Interviewer: The target is an SCP domain-containing protein from the Terrabacteria group: MLAQVVVLTNREREKAGLAPLGVDPMLCAAADAHSRDMAARDFFAHTSPDGRTVSDRVTALGYRYSRVAENIAAGQTTAEEVVTGWMNSPGHRANILIPQLRQIGVGHATGGEYGTYWTQVFGTQL

The starting nanobody, numbered sequentially along its chain, is: QVQLVESGGGLVQPGGSLRLSCAASGFTISNYSFNWYRQVPGQGLEWVTSITTRFRAFYADSVKGRFTVSRDNPKSTVSLQMNSLKPEDTGVYYCMAEDAYEVNNKHWGQGTQVTVSS

The predicted pose of the binder on its target:
Amino acid sequence: MLAQVVVLTNREREKAGLAPLGVDPMLCAAADAHSRDMAARDFFAHTSPDGRTVSDRVTALGYRYSRVAENIAAGQTTAEEVVTGWMNSPGHRANILIPQLRQIGVGHATGGEYGTYWTQVFGTQL
Amino acid sequence: QVQLVESGGGLVQPGGSLRLSCAASGFTISNYSFNWYRQVPGQGLEWVTSITTRFRAFYADSVKGRFTVSRDNPKSTVSLQMNSLKPEDTGVYYCMAEDAYEVNNKHWGQGTQVTVSS
Repeated sequence: MLAQVVVLTNREREKAGLAPLGVDPMLCAAADAHSRDMAARDFFAHTSPDGRTVSDRVTALGYRYSRVAENIAAGQTTAEEVVTGWMNSPGHRANILIPQLRQIGVGHATGGEYGTYWTQVFGTQL
Repeated sequence: QVQLVESGGGLVQPGGSLRLSCAASGFTISNYSFNWYRQVPGQGLEWVTSITTRFRAFYADSVKGRFTVSRDNPKSTVSLQMNSLKPEDTGVYYCMAEDAYEVNNKHWGQGTQVTVSS
């Protein structure tokens, strides 16, 4: 499921003439933790209910970067649904298509009011 | 046009209370999480509190038990009740609205000054 999110994301980047992203374990850990946190604390936002941003979350894991971005989704049950949903949203699509990106991490959790939470973290390492 | 306007700041003695308001216009707030931050001069922004689209509230340890955040979606307002104020609560308080469904869609207010001094 998570590997399929990466594959589908990279297909959209290829269609746009962009380089594929490599999976980064620190970005995956950040994405997984955020997805689990959204499910456990029942919130749906990029900013955690302790004030932490995606930048804070990846930095805490040792990821040093020139660029970071994040997409989230809730309620989708397949990789195809979530990537299609992101590509149909101008802000989410813009993040996927940032030319300077080099790495991706993905996370997924079940629970909370929406039943599922998905996180996609992008980065360009220093 | 989307706008957030904070109000209710002022000068208060230690132990006093203030109620801040964040009034939203140009959008329906039901899909937005709200956050209060404060800026102490010479320092970065400090997260103070959050309230989710489902009315769950979260607080920084430094304000737990003294501050209460609430939202009134029909009136497009978010409020911050600040009790037992301390000099270290002094700063410019900003509200920030974040869209639950669209990434990178954040709206900030202009800030309201809170000064706690005897």

Designer: All structures and binding effects here are computed, with nothing measured in a laboratory.

Interviewer: What does E98H do in the binder's CDR3?

Designer: Predicted binding is weaker. The glutamate hydrogen-bonds to target T47 and the backbone of H46 and T47, while the histidine variant finds no reliable placement. A carboxylate probably accepts those bonds better than the ring does, so E98 stays.

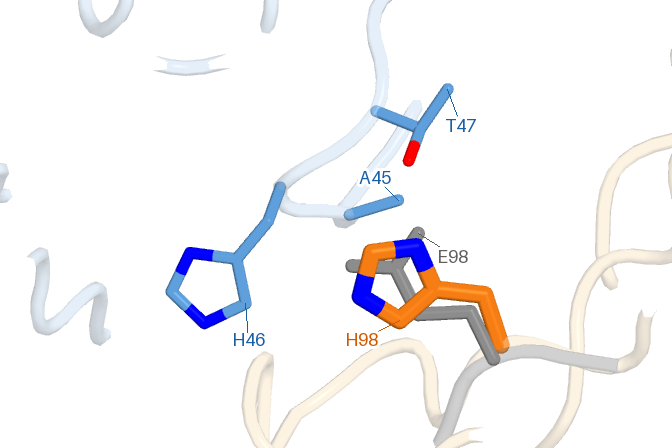
E98H is overlaid on the earlier pose by target A45, H46 and T47, with the old side chain gray, the new one orange and target residues blue. These views use one predicted model apiece and draw its polar contacts as dashes; some don't hold up in repeat predictions, and the text doesn't count them.

Interviewer: And D99N, next door?

Designer: It strengthens predicted binding and gives the best design so far. The contacts don't explain why. Neither side chain steadily touches the target, binder R54 stops resting against target Y114, and binder E102 loses its hydrogen bonds to target S89 and G91.

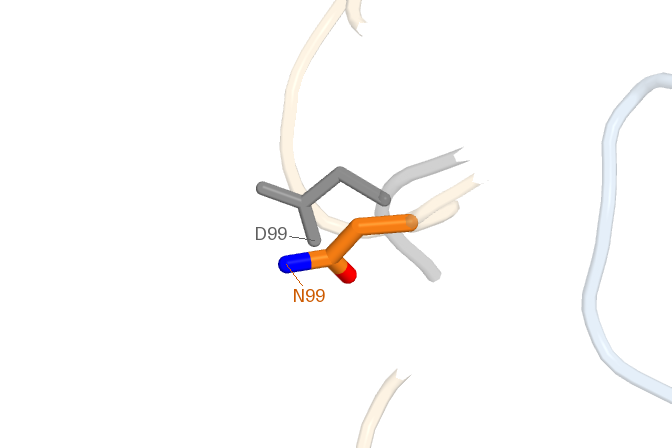
D99N is shown with no target residue near enough to draw.

Interviewer: What about adding A100P and E102D in the same loop?

Designer: The pair is predicted to bind more weakly and is dropped. Beforehand, binder A100 lies against target F44 and A45, and binder E102 has no steady partner. The variant's placement is uncertain, so I can't single out either substitution.

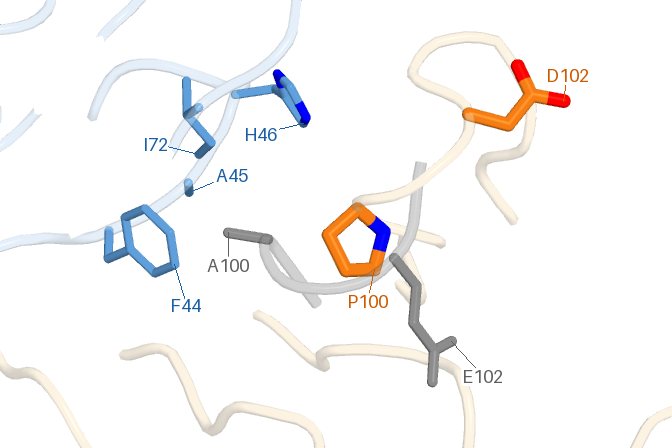
A100P and E102D appear with target F44, A45, H46 and I72.

Interviewer: And A100P alone?

Designer: Predicted binding is about the same, so alanine stays. Proline keeps target F44 and A45, reaches H46 and I72, and makes a backbone hydrogen bond to H92, while binder V103 loses its contact with that histidine. Since proline is tolerated, the previous loss seems to involve E102D in that particular loop.

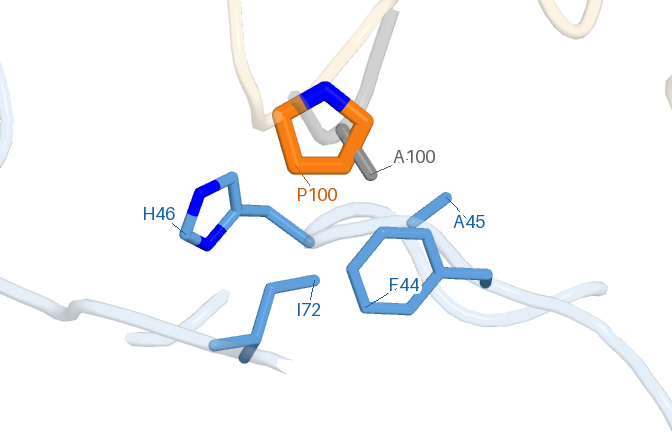
A100P is shown beside target F44, A45, H46 and I72.

Interviewer: How do R54D and R56E in CDR2 fare with V103E in CDR3?

Designer: Predicted binding is far weaker, with no dependable pose. In the best design so far, R54 forms salt bridges with target D42 and E113, binder R56 also touches D42, and binder V103 lies against target G91 and H92. Acids replacing the arginines would plausibly repel that acidic patch, though V103E may contribute too.

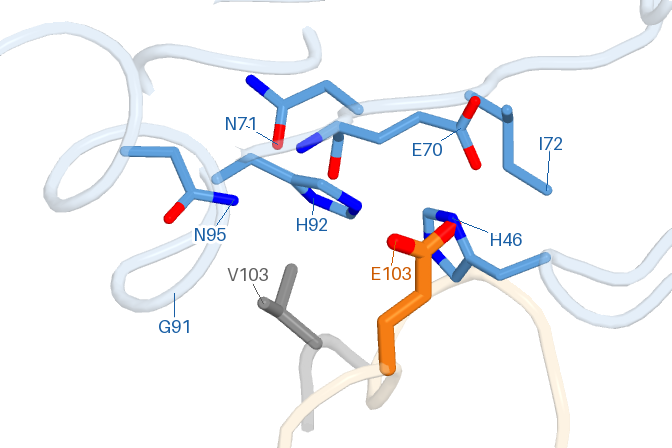
V103E is overlaid on the earlier pose near target H46, E70, G91, H92 and N95.

Interviewer: What about E98Y, V103Q and K106Y, all in CDR3?

Designer: Modelled binding is much weaker, and the variant has no convincing placement. Tyrosine removes the carboxylate that bonds to target H46 and T47, glutamine puts a polar group where valine meets target G91 and H92, and binder K106 only grazes target T47 and T53 to begin with. Losing binder E98 is a reasonable suspect, given E98H.

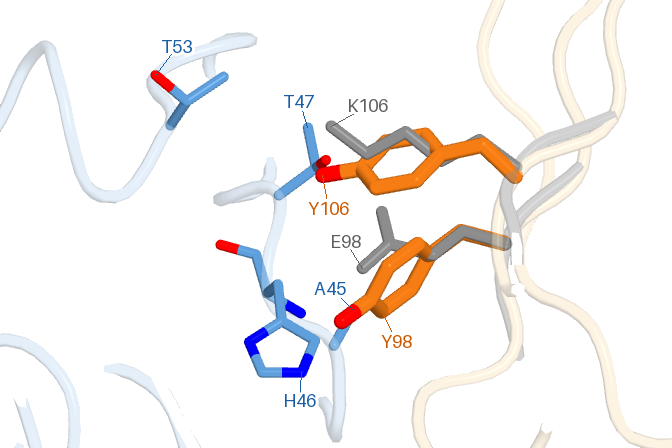
E98Y and K106Y are overlaid on the earlier pose by target A45, H46, T47 and T53.

Interviewer: And T52M in CDR2 with Y101N in CDR3?

Designer: Together they make predicted binding stronger, and both carry forward. Methionine rests against target F43, which threonine only brushes, and its flexible, nonpolar chain suits an aromatic ring. Asparagine gives up tyrosine's packing against target F44, and binder E98 loses some contact with target H46. The new packing may outweigh these losses, but neither substitution is isolated.

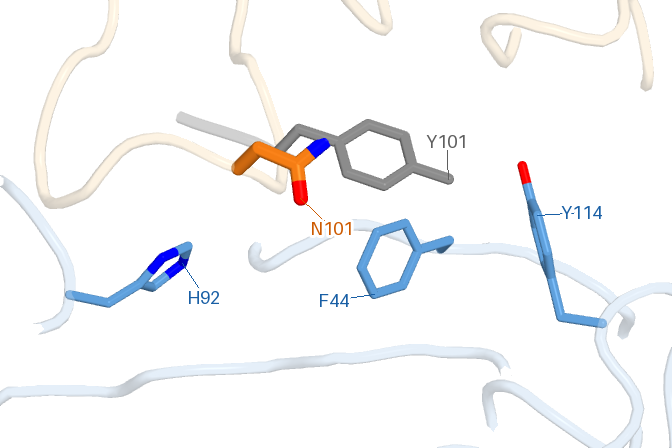
Y101N appears with target F44, H92 and Y114.

Interviewer: What happens with N31G in CDR1, plus E102D and V103M?

Designer: Predicted binding is stronger, making this the best design so far. Binder 103 moves from target G91, H92 and N95 to H46, A69 and E70, perhaps through methionine's longer reach. Binder 102 trades a backbone bond to target H46 for contact with G91, and the backbone of binder N101 now bonds to target H92. Binder 31 has no steady contact either way, but the credit belongs to the set.

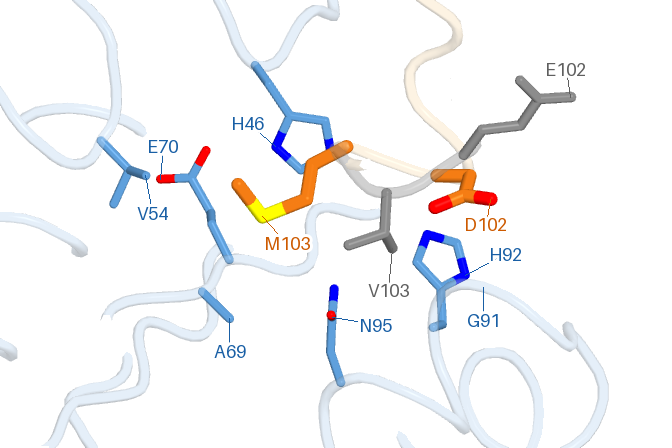
V103M and E102D are shown among target H46, A69, E70, G91, H92 and N95.

Interviewer: What does R54H do on its own?

Designer: It leaves predicted binding essentially level, and arginine stays. Arginine now has a salt bridge to target E113 and a hydrogen bond to Y114, whereas histidine just skims E113. Those bonds look dispensable, although binder E98 regaining a bond to the backbone of target H46 could compensate.

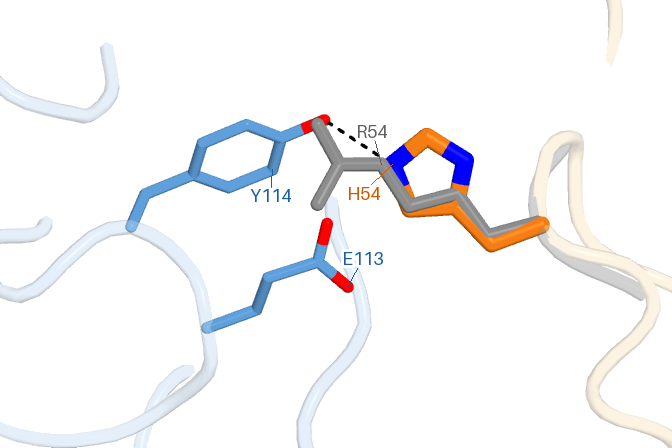
R54H is shown beside target E113 and Y114.

Interviewer: And R54S with F58D, also in CDR2?

Designer: This variant is predicted to bind far more weakly and has no settled pose. Binder F58 lies against target R41, F43 and P49, and aspartate replaces its broad ring with a small charged group. The tolerance of R54H makes F58D the likelier cause, but serine may cost something too.

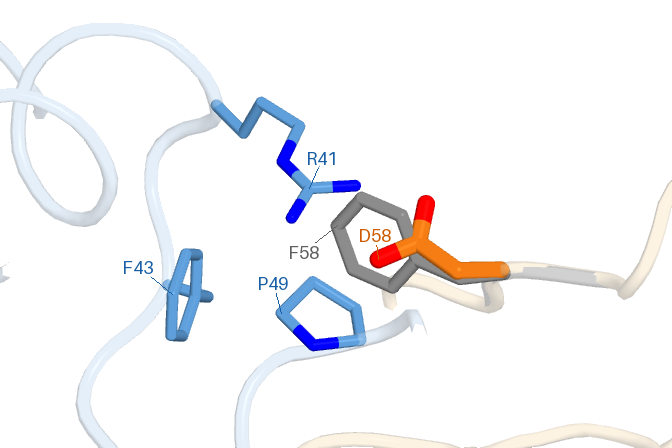
F58D is overlaid on the earlier pose by target R41, F43 and P49.

Interviewer: How about N105D and K106Y, late in CDR3?

Designer: Predicted binding hardly changes, and the pair isn't kept. Binder 105 has no steady contact in either form, and tyrosine loses lysine's faint touch on target T47 and T53. Both positions seem peripheral.

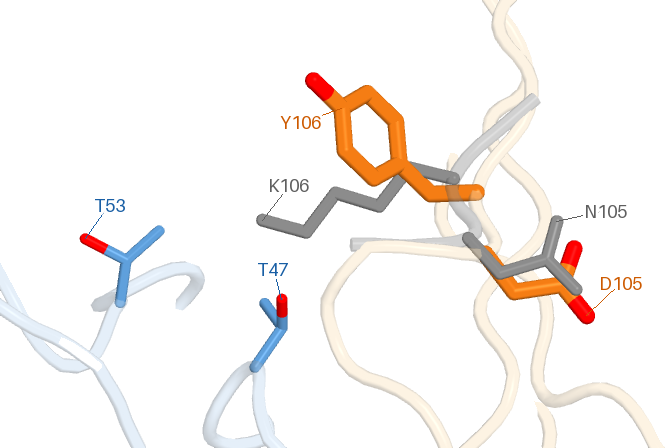
K106Y and N105D appear with target T47 and T53.

Interviewer: What do M96T, A100I and D102Y do in that loop?

Designer: They make predicted binding much weaker, for reasons the contacts leave unclear. Isoleucine still meets target F44 and I72, and tyrosine still meets G91. Threonine loses a glancing contact with target T47, and binder N101 loses its backbone bond to target H92, but binder I100 gains one there.

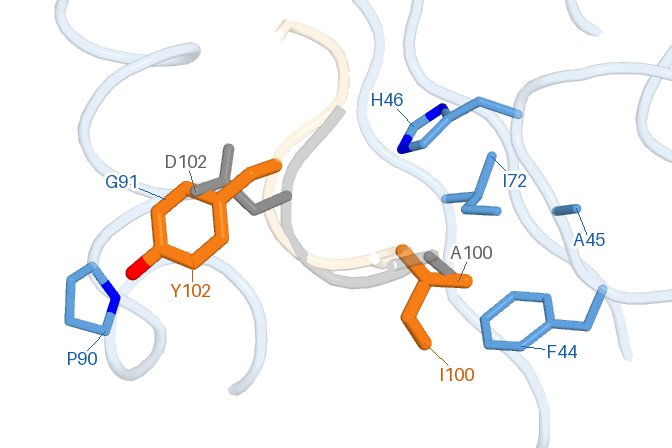
A100I and D102Y are shown with target F44, A45, H46, I72, P90 and G91.

Interviewer: And N99S with D102S?

Designer: Binding is predicted to be weaker. Binder 99 only brushes target H46 either way, while serine at 102 loosens aspartate's contact with target G91. That looser fit may matter, though the two effects can't be separated.

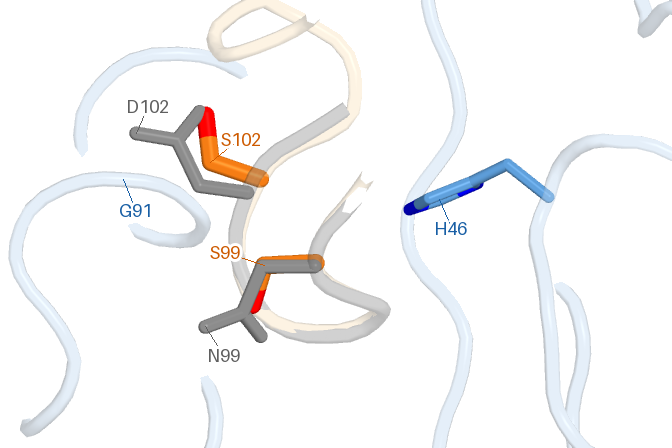
D102S and N99S appear beside target H46 and G91.

Interviewer: What about S50E in CDR2?

Designer: Predicted binding becomes far weaker, with no trustworthy placement. The serine only grazes target P49, but a light contact needn't mean spare room. A longer, charged side chain may crowd the interface or bury an unpaired charge.

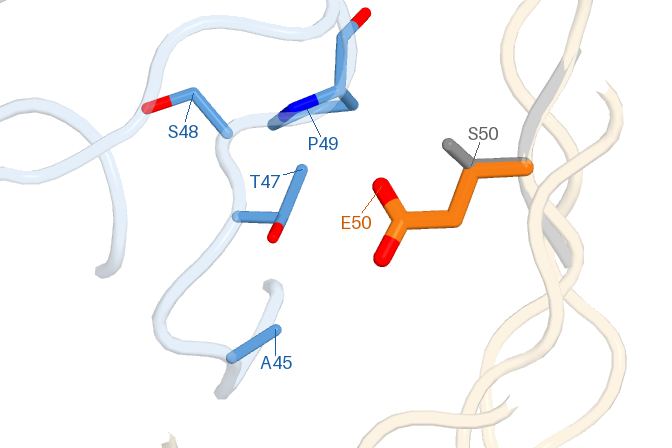
S50E is overlaid on the earlier pose near target A45, T47, S48 and P49.

Interviewer: How does E98D compare with the best design so far?

Designer: The two are about equal in predicted binding, so glutamate stays. The shorter aspartate loses packing against target H46 but keeps the hydrogen bonds to T47 and its backbone. Alongside E98H, this suggests that the carboxylate matters more than the chain's length.

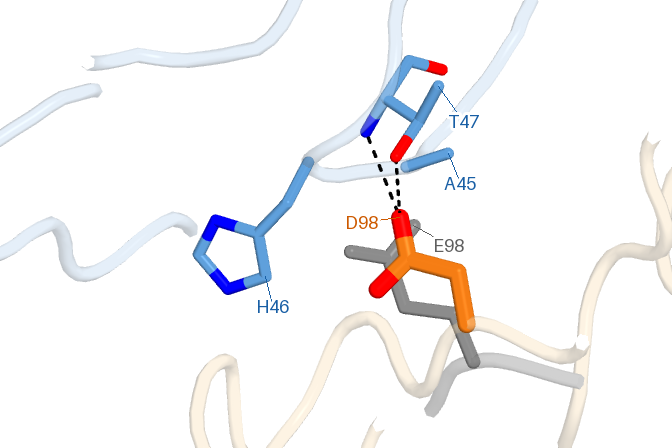
E98D is shown with target A45, H46 and T47.

Interviewer: And R54L with M103K?

Designer: Computed binding is much weaker. Leucine can't make arginine's polar bonds to target E113 and Y114, and lysine leaves methionine's site at target H46, A69 and E70 for G91 and A94. Binder N101 also loses its bond to target H92. Since R54H sheds the same arginine bonds harmlessly, I suspect M103K, without clearing leucine.

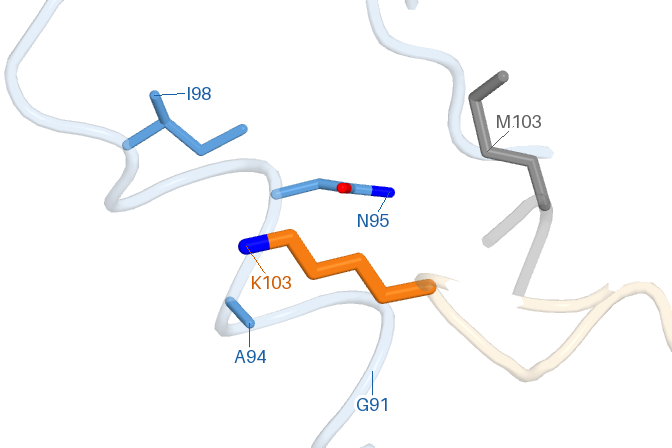
M103K is shown near target G91, A94, N95 and I98, with the old binder overlaid on the new pose.

Interviewer: What happens when A100P is paired with N105D?

Designer: Predicted binding is stronger, and both are kept. Proline retains alanine's contact with target F44 and backbone bond to H46, though it loses I72. Binder E98 gains a bond to the backbone of target H46, and binder D105 has no steady partner. Proline may stiffen the loop in a useful shape, but each substitution appears earlier in a neutral variant, so the gain may depend on the pairing or the changed surroundings.

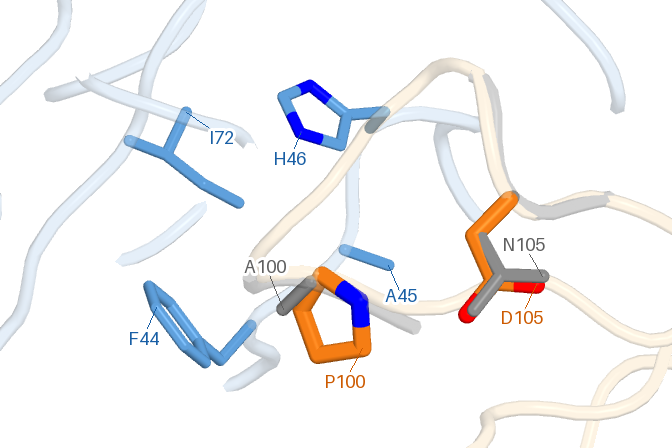
A100P and N105D appear with target F44, A45, H46 and I72.

Interviewer: What about S33D and N35W in CDR1, with N101G?

Designer: That variant has far weaker predicted binding. Where asparagine only grazes target T47, tryptophan presses against A45 and T47 and bonds to the backbone of S48 and P49. Binder 33 stays marginal, and glycine keeps the backbone bond to target H92 but loses the packing. Binder M52 and F58 both lose target F43, so the bulky ring may gain its contacts by displacing better ones.

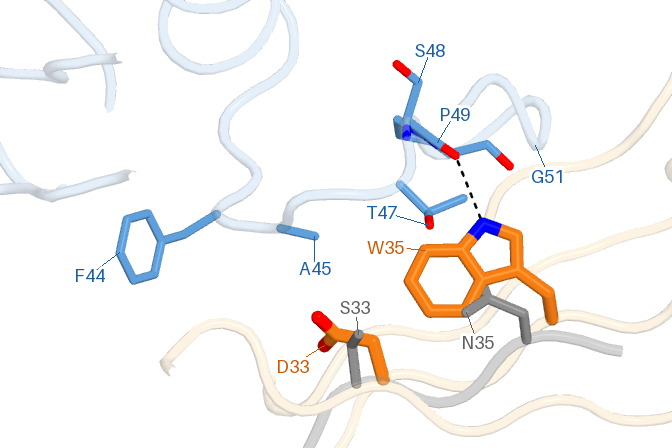
N35W and S33D are shown with target F44, A45, T47, S48, P49 and G51.

Interviewer: Which design is best overall?

Designer: The one carrying N31G, T52M, D99N, A100P, Y101N, E102D, V103M and N105D. Its predicted binding is far stronger than the start's, and its interface is modelled with confidence. Its sequence is: QVQLVESGGGLVQPGGSLRLSCAASGFTISGYSFNWYRQVPGQGLEWVTSIMTRFRAFYADSVKGRFTVSRDNPKSTVSLQMNSLKPEDTGVYYCMAENPNDMNDKHWGQGTQVTVSS

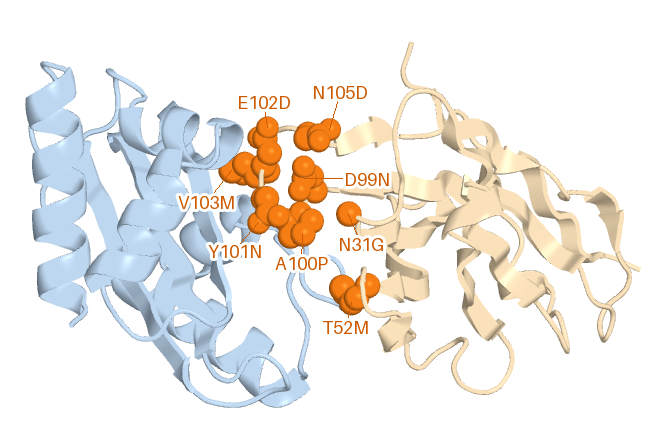
The whole final complex shows the target in pale blue and the binder in pale orange, with side chains that differ from the start as orange spheres.

Interviewer: So what does this target want from a binder?

Designer: The predictions favor aromatic or nonpolar side chains around target F43 and P49, supplied by binder M52, F58 and framework W47, though W47 is never varied. In CDR3, they favor a carboxylate at 98 bonding to target T47, a compact proline or alanine at 100 against target F44, and methionine at 103 reaching target H46, A69 and E70. Binder N101 and D102 cover target H92 and G91, and asparagine is preferred to aspartate at binder 99 for no visible reason. Binder R54 and R56 meet the acidic target E113 and D42, with histidine tolerated at 54.

The predictions disfavor histidine at binder 98 and glutamate at 50. They also go against variants with acids at binder 54, 56 or 58, a charge at 103, or bulky residues at 35, 100 and 102, although those warnings come from combined substitutions and are less certain for any one position.